# Nanobody variants against the phosphocarrier protein HPr

The starting design is a nanobody (VHH) that sits against bacterial HPr using CDR3, part of CDR1 and its framework.

HPr sequence: MIERELTVTNQLGLHARATARLVQLLSGYGCSATLAAKGREVNAKSIMGVMLLAAGRGTKVLLRVDGEDEQACADAVAALFERGFDENP

Starting binder: QVQLQESGGGLVQAGGSLRLSCAASGSLFSLYTMGWYRQAPGKEREFVAAIDDEGGTKYRDSVKGRFTISRDNAKNTVYLQMNSLKPEDTAVYYCAAELNVRGRNSFYWGQGTQVTVSS

Backbone model:
């Protein structure tokens, strides 16, 4: 199990497009994945779940991944956050 | 594939009530998590309420206590009862359906229904 703190850096945050990119990425991995922010923890592979966080620009989220591919999964998700979902900061 | 059609929107005075309906076509409705989102002009679409396949509900904080989501699996329909409406609730309301099975995400939007709350 890997835990990793990530920061939302894109201007619109985890809005519908960014969330869809995250869920699509995670669908390629077998590990379980959750995101936590603002006192909520949600399934990171669910568009409804992630959008519930309402994680805007500057929000710190805690990623938890658990499974055989957890390291590759965590690294891929971290890279997506680091490039701001390929959206404006 | 799932198609979603919202109805029940309209113009209402502040403090009033509306009931939105969303009829779903397709199979396996009882397995989907159903939800409502809304989008005001110039704003991003935001979560309003969701109901899972076991009847568990979640709400945006600003609507909690005023809005109630429910489902009728026999009619393939989800509802949003909206009470004590405020001008801030003015938006296009969208139905959504999501099924997650072993990492496969199926997600569908409806076409939207306008809700306008006058002061």

Numbering is sequential along each chain, not an antibody scheme, and target residues are marked HPr. Binder Thr33, Tyr37 and Phe107 surround HPr Met48, while Glu98 hydrogen-bonds to HPr Ser46 and the backbone of HPr Ile47 and Met48. Binder Phe47 rests on HPr Leu52, and binder Asp61 forms a salt bridge with HPr Arg40.

All structures and binding outcomes here are computed, and none is backed by experiment. Each mutant is made from, and compared with, the best design so far, called the reference.

Mutant 1. Ser106Phe/Phe107Glu replaces a serine with no steady contact and a ring lying against HPr Ile47 and Met48. The predicted binding outlook is strongly negative. No reliable pose emerges, possibly because a charge now faces hydrophobic side chains.

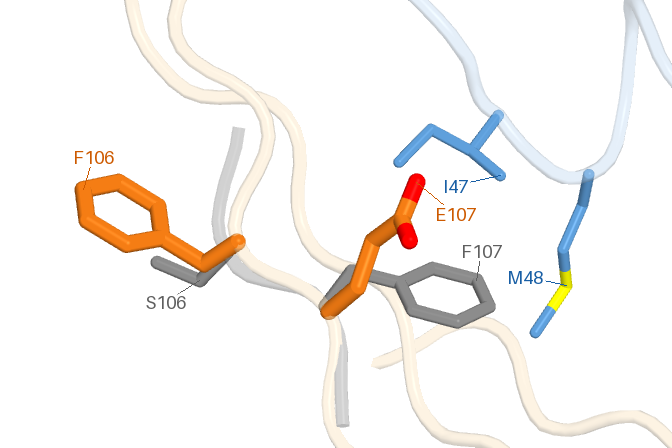
Ser106Phe/Phe107Glu near HPr Ile47 and Met48, with old side chains gray, new ones orange and target residues blue. These views use one predicted model apiece and draw its polar contacts as dashes; the text follows the consensus of the predictions, so the two can differ.

Mutant 2. Asn100Arg/Phe107Tyr changes the same ring and an asparagine that grazes HPr Lys45 and Ser46. There is reason to expect much weaker binding. The binder has no dependable placement, and either the added charge or the hydroxyl could be responsible.

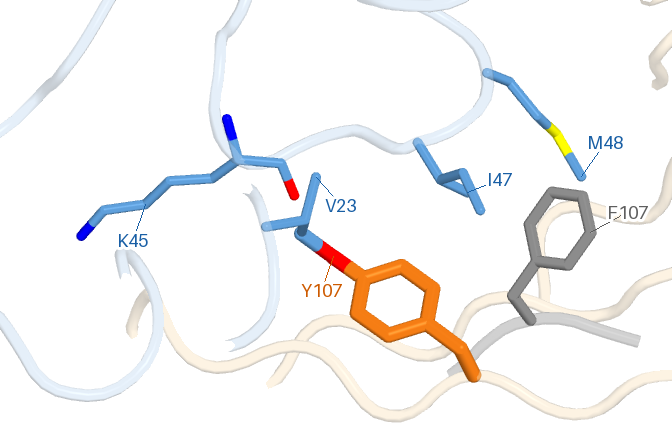
Phe107Tyr with HPr Val23, Lys45, Ile47 and Met48.

Mutant 3. Glu98Arg replaces the glutamate bonded to HPr Ser46 and the adjoining backbone. This should make binding far weaker. The model cannot settle on a complex, plausibly because arginine cannot accept hydrogen bonds as a carboxylate does.

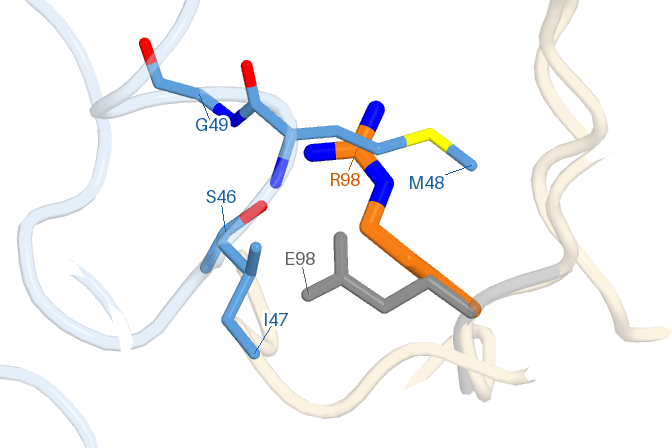
Glu98Arg with HPr Ser46 through Gly49.

Mutant 4. Asn100Phe changes only the asparagine at the edge of HPr Lys45 and Ser46. Predicted binding rises sharply, and this becomes the reference. The ring lies on HPr strand residues Thr34, Glu41, Val42 and Asn43, probably burying surface that asparagine cannot cover. The pose also shifts: binder Phe47 leaves HPr Leu52 for HPr Ile47, Met48 and Met51, while binder Tyr37 loses HPr Met51 and binder Glu44 loses HPr Leu12.

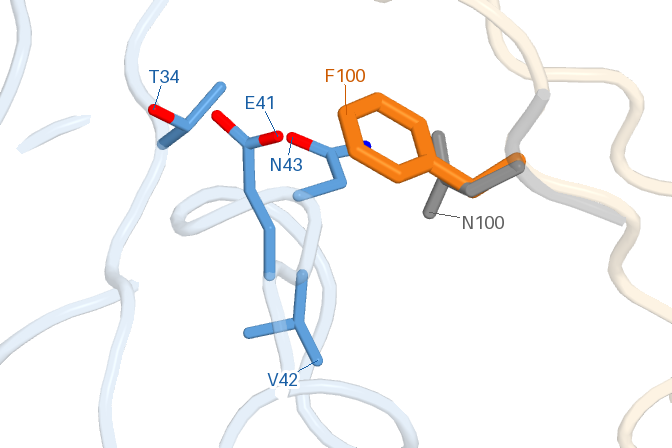
Asn100Phe with HPr Thr34, Glu41, Val42 and Asn43.

Mutant 5. Asp52Thr/Phe107Leu alters an aspartate that pairs with HPr Arg40 and touches HPr Leu52, plus the ring on HPr Met48. The variant shows much poorer modelled binding. Thr52 keeps the leucine contact without the salt bridge, and Leu107 has no steady partner. These losses seem to outweigh a new hydrogen bond from Tyr37 to the HPr Met48 backbone.

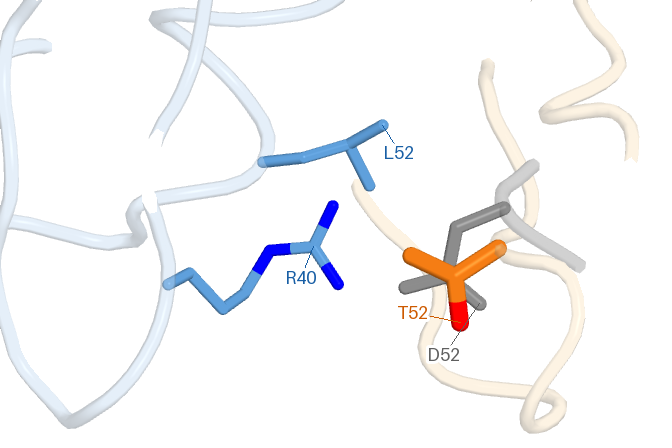
Asp52Thr with HPr Arg40 and Leu52.

Mutant 6. Thr33Tyr/Ala50Met enlarges two residues touching HPr Met48, with Ala50 also meeting HPr Leu52. The mutant is predicted to engage far less strongly than the reference. No trustworthy pose results, which suggests crowding around the target methionine.

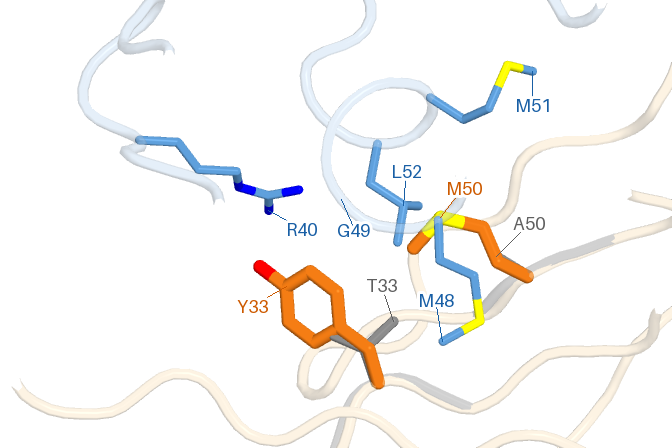
Thr33Tyr/Ala50Met with HPr Arg40, Met48, Met51 and Leu52.

Mutant 7. Ala50Ser/Glu98Ile changes that same alanine and the glutamate bonded to HPr Ser46. The computed outlook is strongly negative, and the placement is uncertain. A hydroxyl at a hydrophobic contact and a hydrocarbon at a polar one could both be costly.

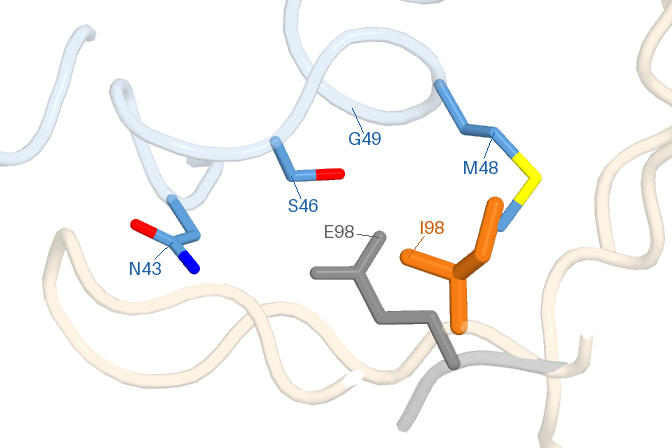
Glu98Ile with HPr Asn43, Ser46, Met48 and Gly49.

Mutant 8. Asp52Asn/Asn105Ser replaces the aspartate paired with HPr Arg40 and an asparagine that touches and hydrogen-bonds to HPr Asn43. There is reason to expect stronger binding, and both replacements carry forward. Asn52 stays on HPr Leu52 without the salt bridge, and Ser105 keeps the hydrogen bond with less bulk. That salt bridge appears dispensable, but the contacts do not explain the gain.

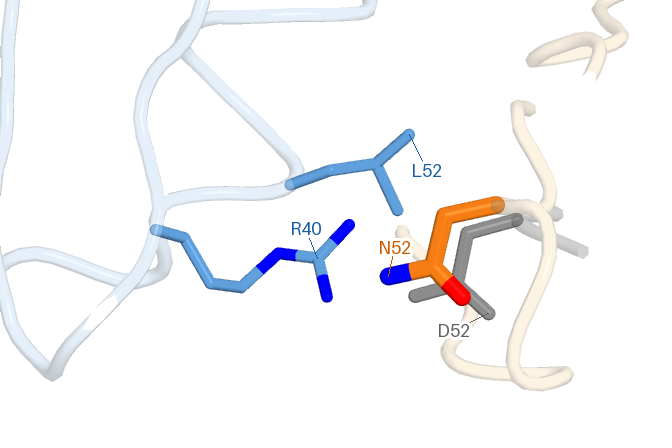
Asp52Asn with HPr Arg40 and Leu52.

Mutant 9. Glu98Val/Phe100Arg changes the glutamate, now bonded to HPr Asn43 and Ser46, and the ring on the HPr strands. Binding should be far weaker. No convincing complex forms, probably because polar and aromatic anchors go together.

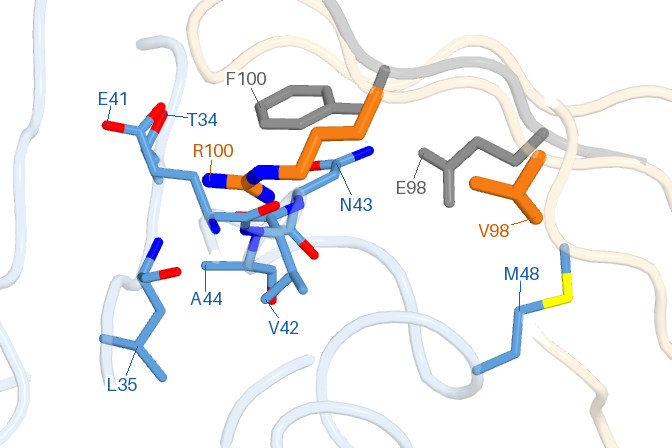
Glu98Val/Phe100Arg with HPr Thr34, Glu41, Val42, Asn43 and Met48.

Mutant 10. Lys58Ala/Gly103Tyr replaces a lysine lying on HPr Met51, Leu52 and Ala54, and a glycine that skims HPr Ser32 and Thr34. Predicted binding rises, and the pair joins the reference. Ala58 retains HPr Met51 and Leu52, while Tyr103 covers HPr Thr34 and Glu41. Broader strand coverage may help, though neither replacement is tested alone.

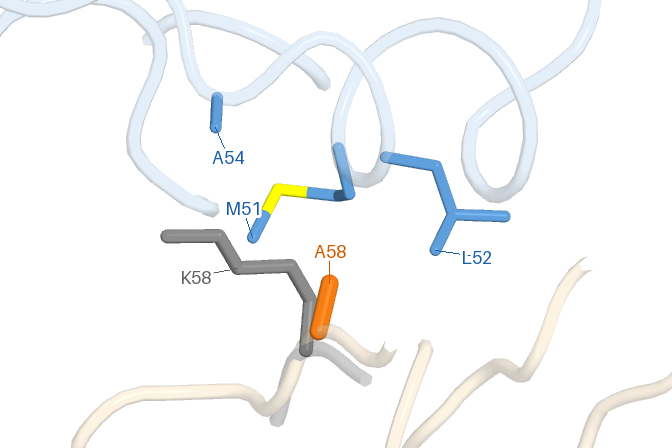
Lys58Ala with HPr Met51, Leu52 and Ala54.

Mutant 11. Gly35Val/Ala96Ile puts branched side chains in place of a glycine just brushing HPr Met48 and an alanine pressed against it. The variant shows much poorer predicted binding. It has no reliable pose, perhaps because the methionine's space is filled.

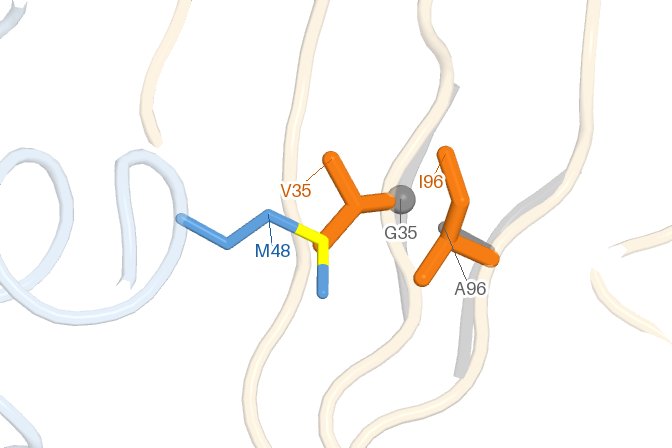
Gly35Val/Ala96Ile with HPr Met48.

Mutant 12. Tyr59Glu replaces a tyrosine in marginal contact with HPr Met51. The mutant is expected to engage about as strongly as the reference, and is not kept. Glu59 is equally marginal, so the position probably contributes little.

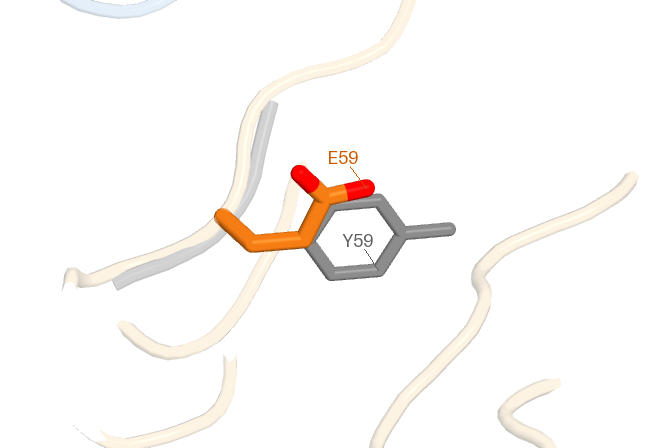
Tyr59Glu, with no HPr residue close enough to draw.

Mutant 13. Ala58Trp/Phe100Tyr changes the alanine on HPr Met51 and Leu52 and the ring on HPr Thr34, Val42 and Asn43. The predicted outlook is strongly negative. The pose is unresolved, and the cause could be tryptophan's bulk, the new hydroxyl or both.

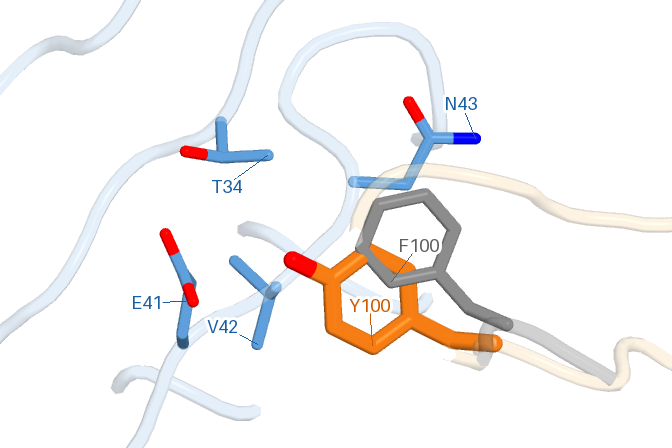
Phe100Tyr with HPr Thr34, Glu41, Val42 and Asn43.

Mutant 14. Ala50Tyr puts a ring where a methyl group meets HPr Met48 and Leu52. There is reason to expect much weaker binding. The binder cannot be placed with confidence, suggesting that the gap is too narrow for tyrosine.

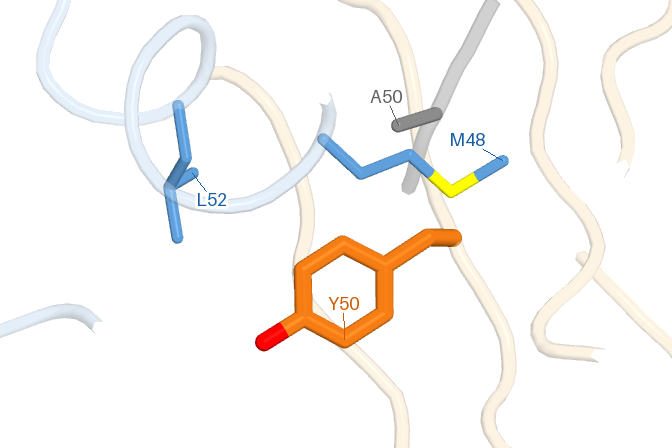
Ala50Tyr with HPr Met48 and Leu52.

Mutant 15. Gly35Phe changes only the glycine beside HPr Met48. This should make binding far weaker. No dependable complex emerges, and the ring probably occupies room that the methionine needs.

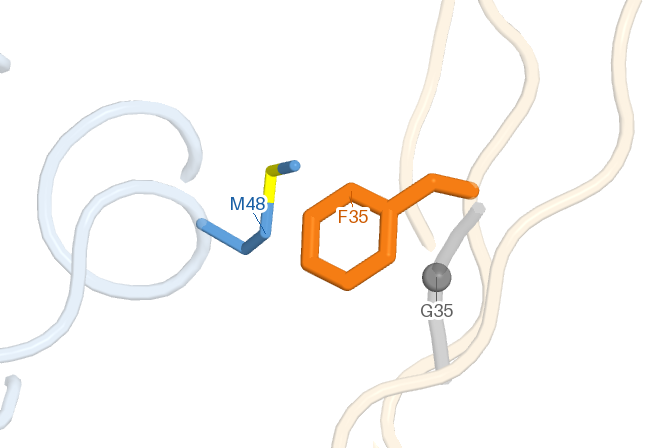
Gly35Phe with HPr Met48.

Mutant 16. Ala58Tyr replaces the alanine against HPr Met51 and Leu52. Modelled binding drops steeply. Tyr58 keeps the methionine contact but loses the leucine, so a rigid ring seems to fit less well than alanine or flexible lysine.

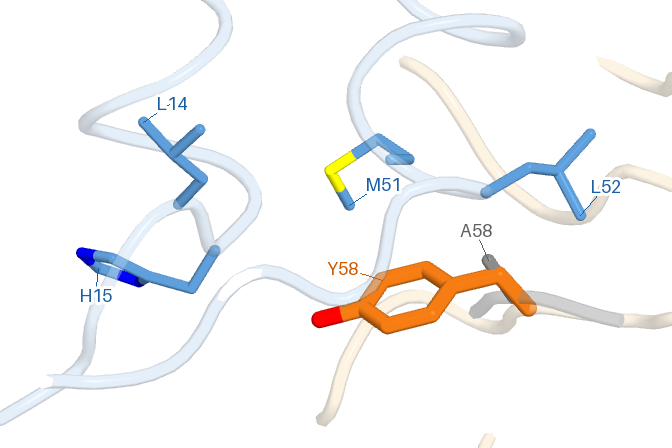
Ala58Tyr with HPr Leu14, His15, Met51 and Leu52.

Mutant 17. Asp53Gly/Tyr103Met replaces an aspartate salt-bridged to HPr Arg40 and the tyrosine on HPr Thr34 and Glu41. The variant shows essentially unchanged predicted binding, and the reference stands. Gly53 has no steady contact, Met103 lies on HPr Ser32 and Thr34, and binder Asn52 loses HPr Leu52. Either both positions are tolerant or the effects cancel.

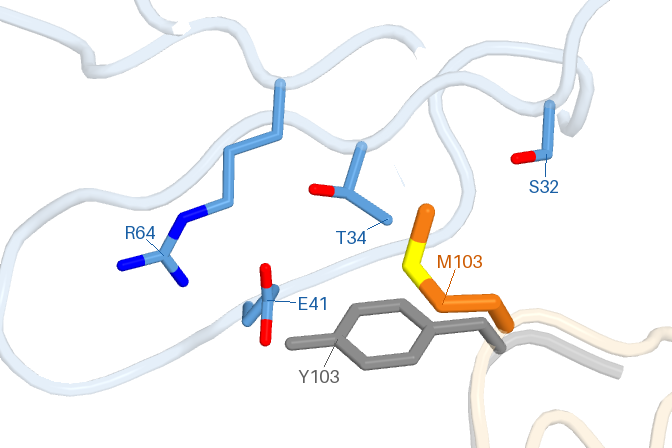
Tyr103Met with HPr Ser32, Thr34, Glu41 and Arg64.

Mutant 18. Ala50Trp/Asn52Asp changes the alanine on HPr Met48 and Leu52 and the asparagine touching that leucine. The mutant is predicted to engage far less strongly than the reference, with no settled pose. Tryptophan is the likelier cause, since earlier references accommodate Asp52.

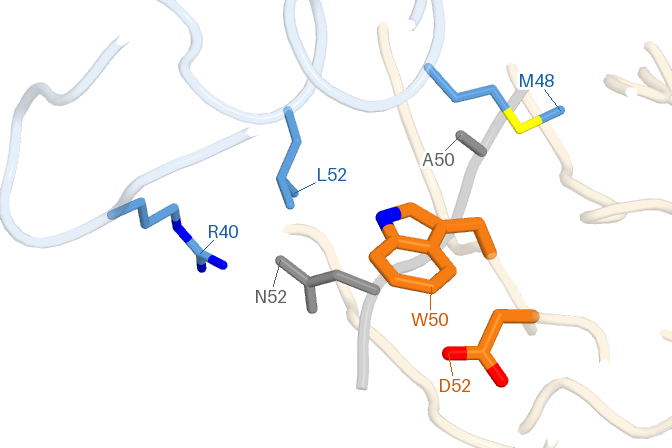
Ala50Trp/Asn52Asp with HPr Arg40, Met48 and Leu52.

The best design is mutant 10, which carries Asp52Asn/Lys58Ala/Asn100Phe/Gly103Tyr/Asn105Ser. It ranks far above the start in predicted binding, and its interface is modelled with confidence.

Final binder: QVQLQESGGGLVQAGGSLRLSCAASGSLFSLYTMGWYRQAPGKEREFVAAINDEGGTAYRDSVKGRFTISRDNAKNTVYLQMNSLKPEDTAVYYCAAELFVRYRSSFYWGQGTQVTVSS

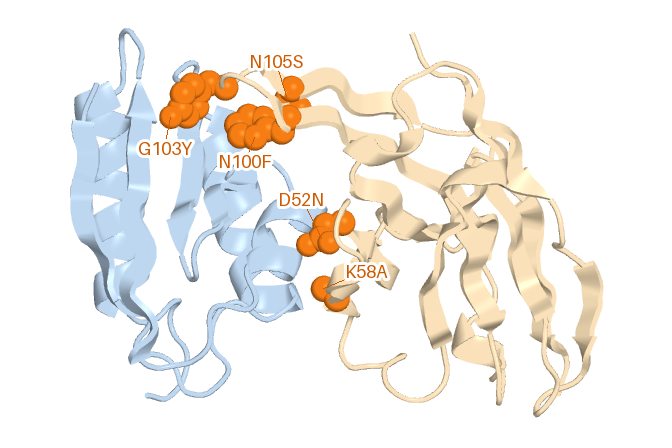
The final complex, with HPr pale blue, the binder pale orange and side chains that differ from the start as orange spheres.

The predictions favor a binder that encloses HPr Met48, with Thr33 and the rings of Tyr37, Phe47 and Phe107 around it, and small Gly35, Ala50 and Ala96 leaving it room. Alanine also suits binder position 58, against HPr Met51 and Leu52. On the HPr strands they favor Phe100, the only replacement shown to help by itself, with tyrosine or possibly methionine at 103.

The favored polar contacts are a carboxylate at 98 for HPr Asn43 and Ser46, and a small hydrogen-bonding residue at 105 for HPr Asn43. Binder Asp53 and Glu54 pair with HPr Arg40, although individual salt bridges there appear expendable. The predictions argue against aromatic bulk at 35, 50 or 58, against replacing Glu98 and, from paired replacements only, against replacing Phe107.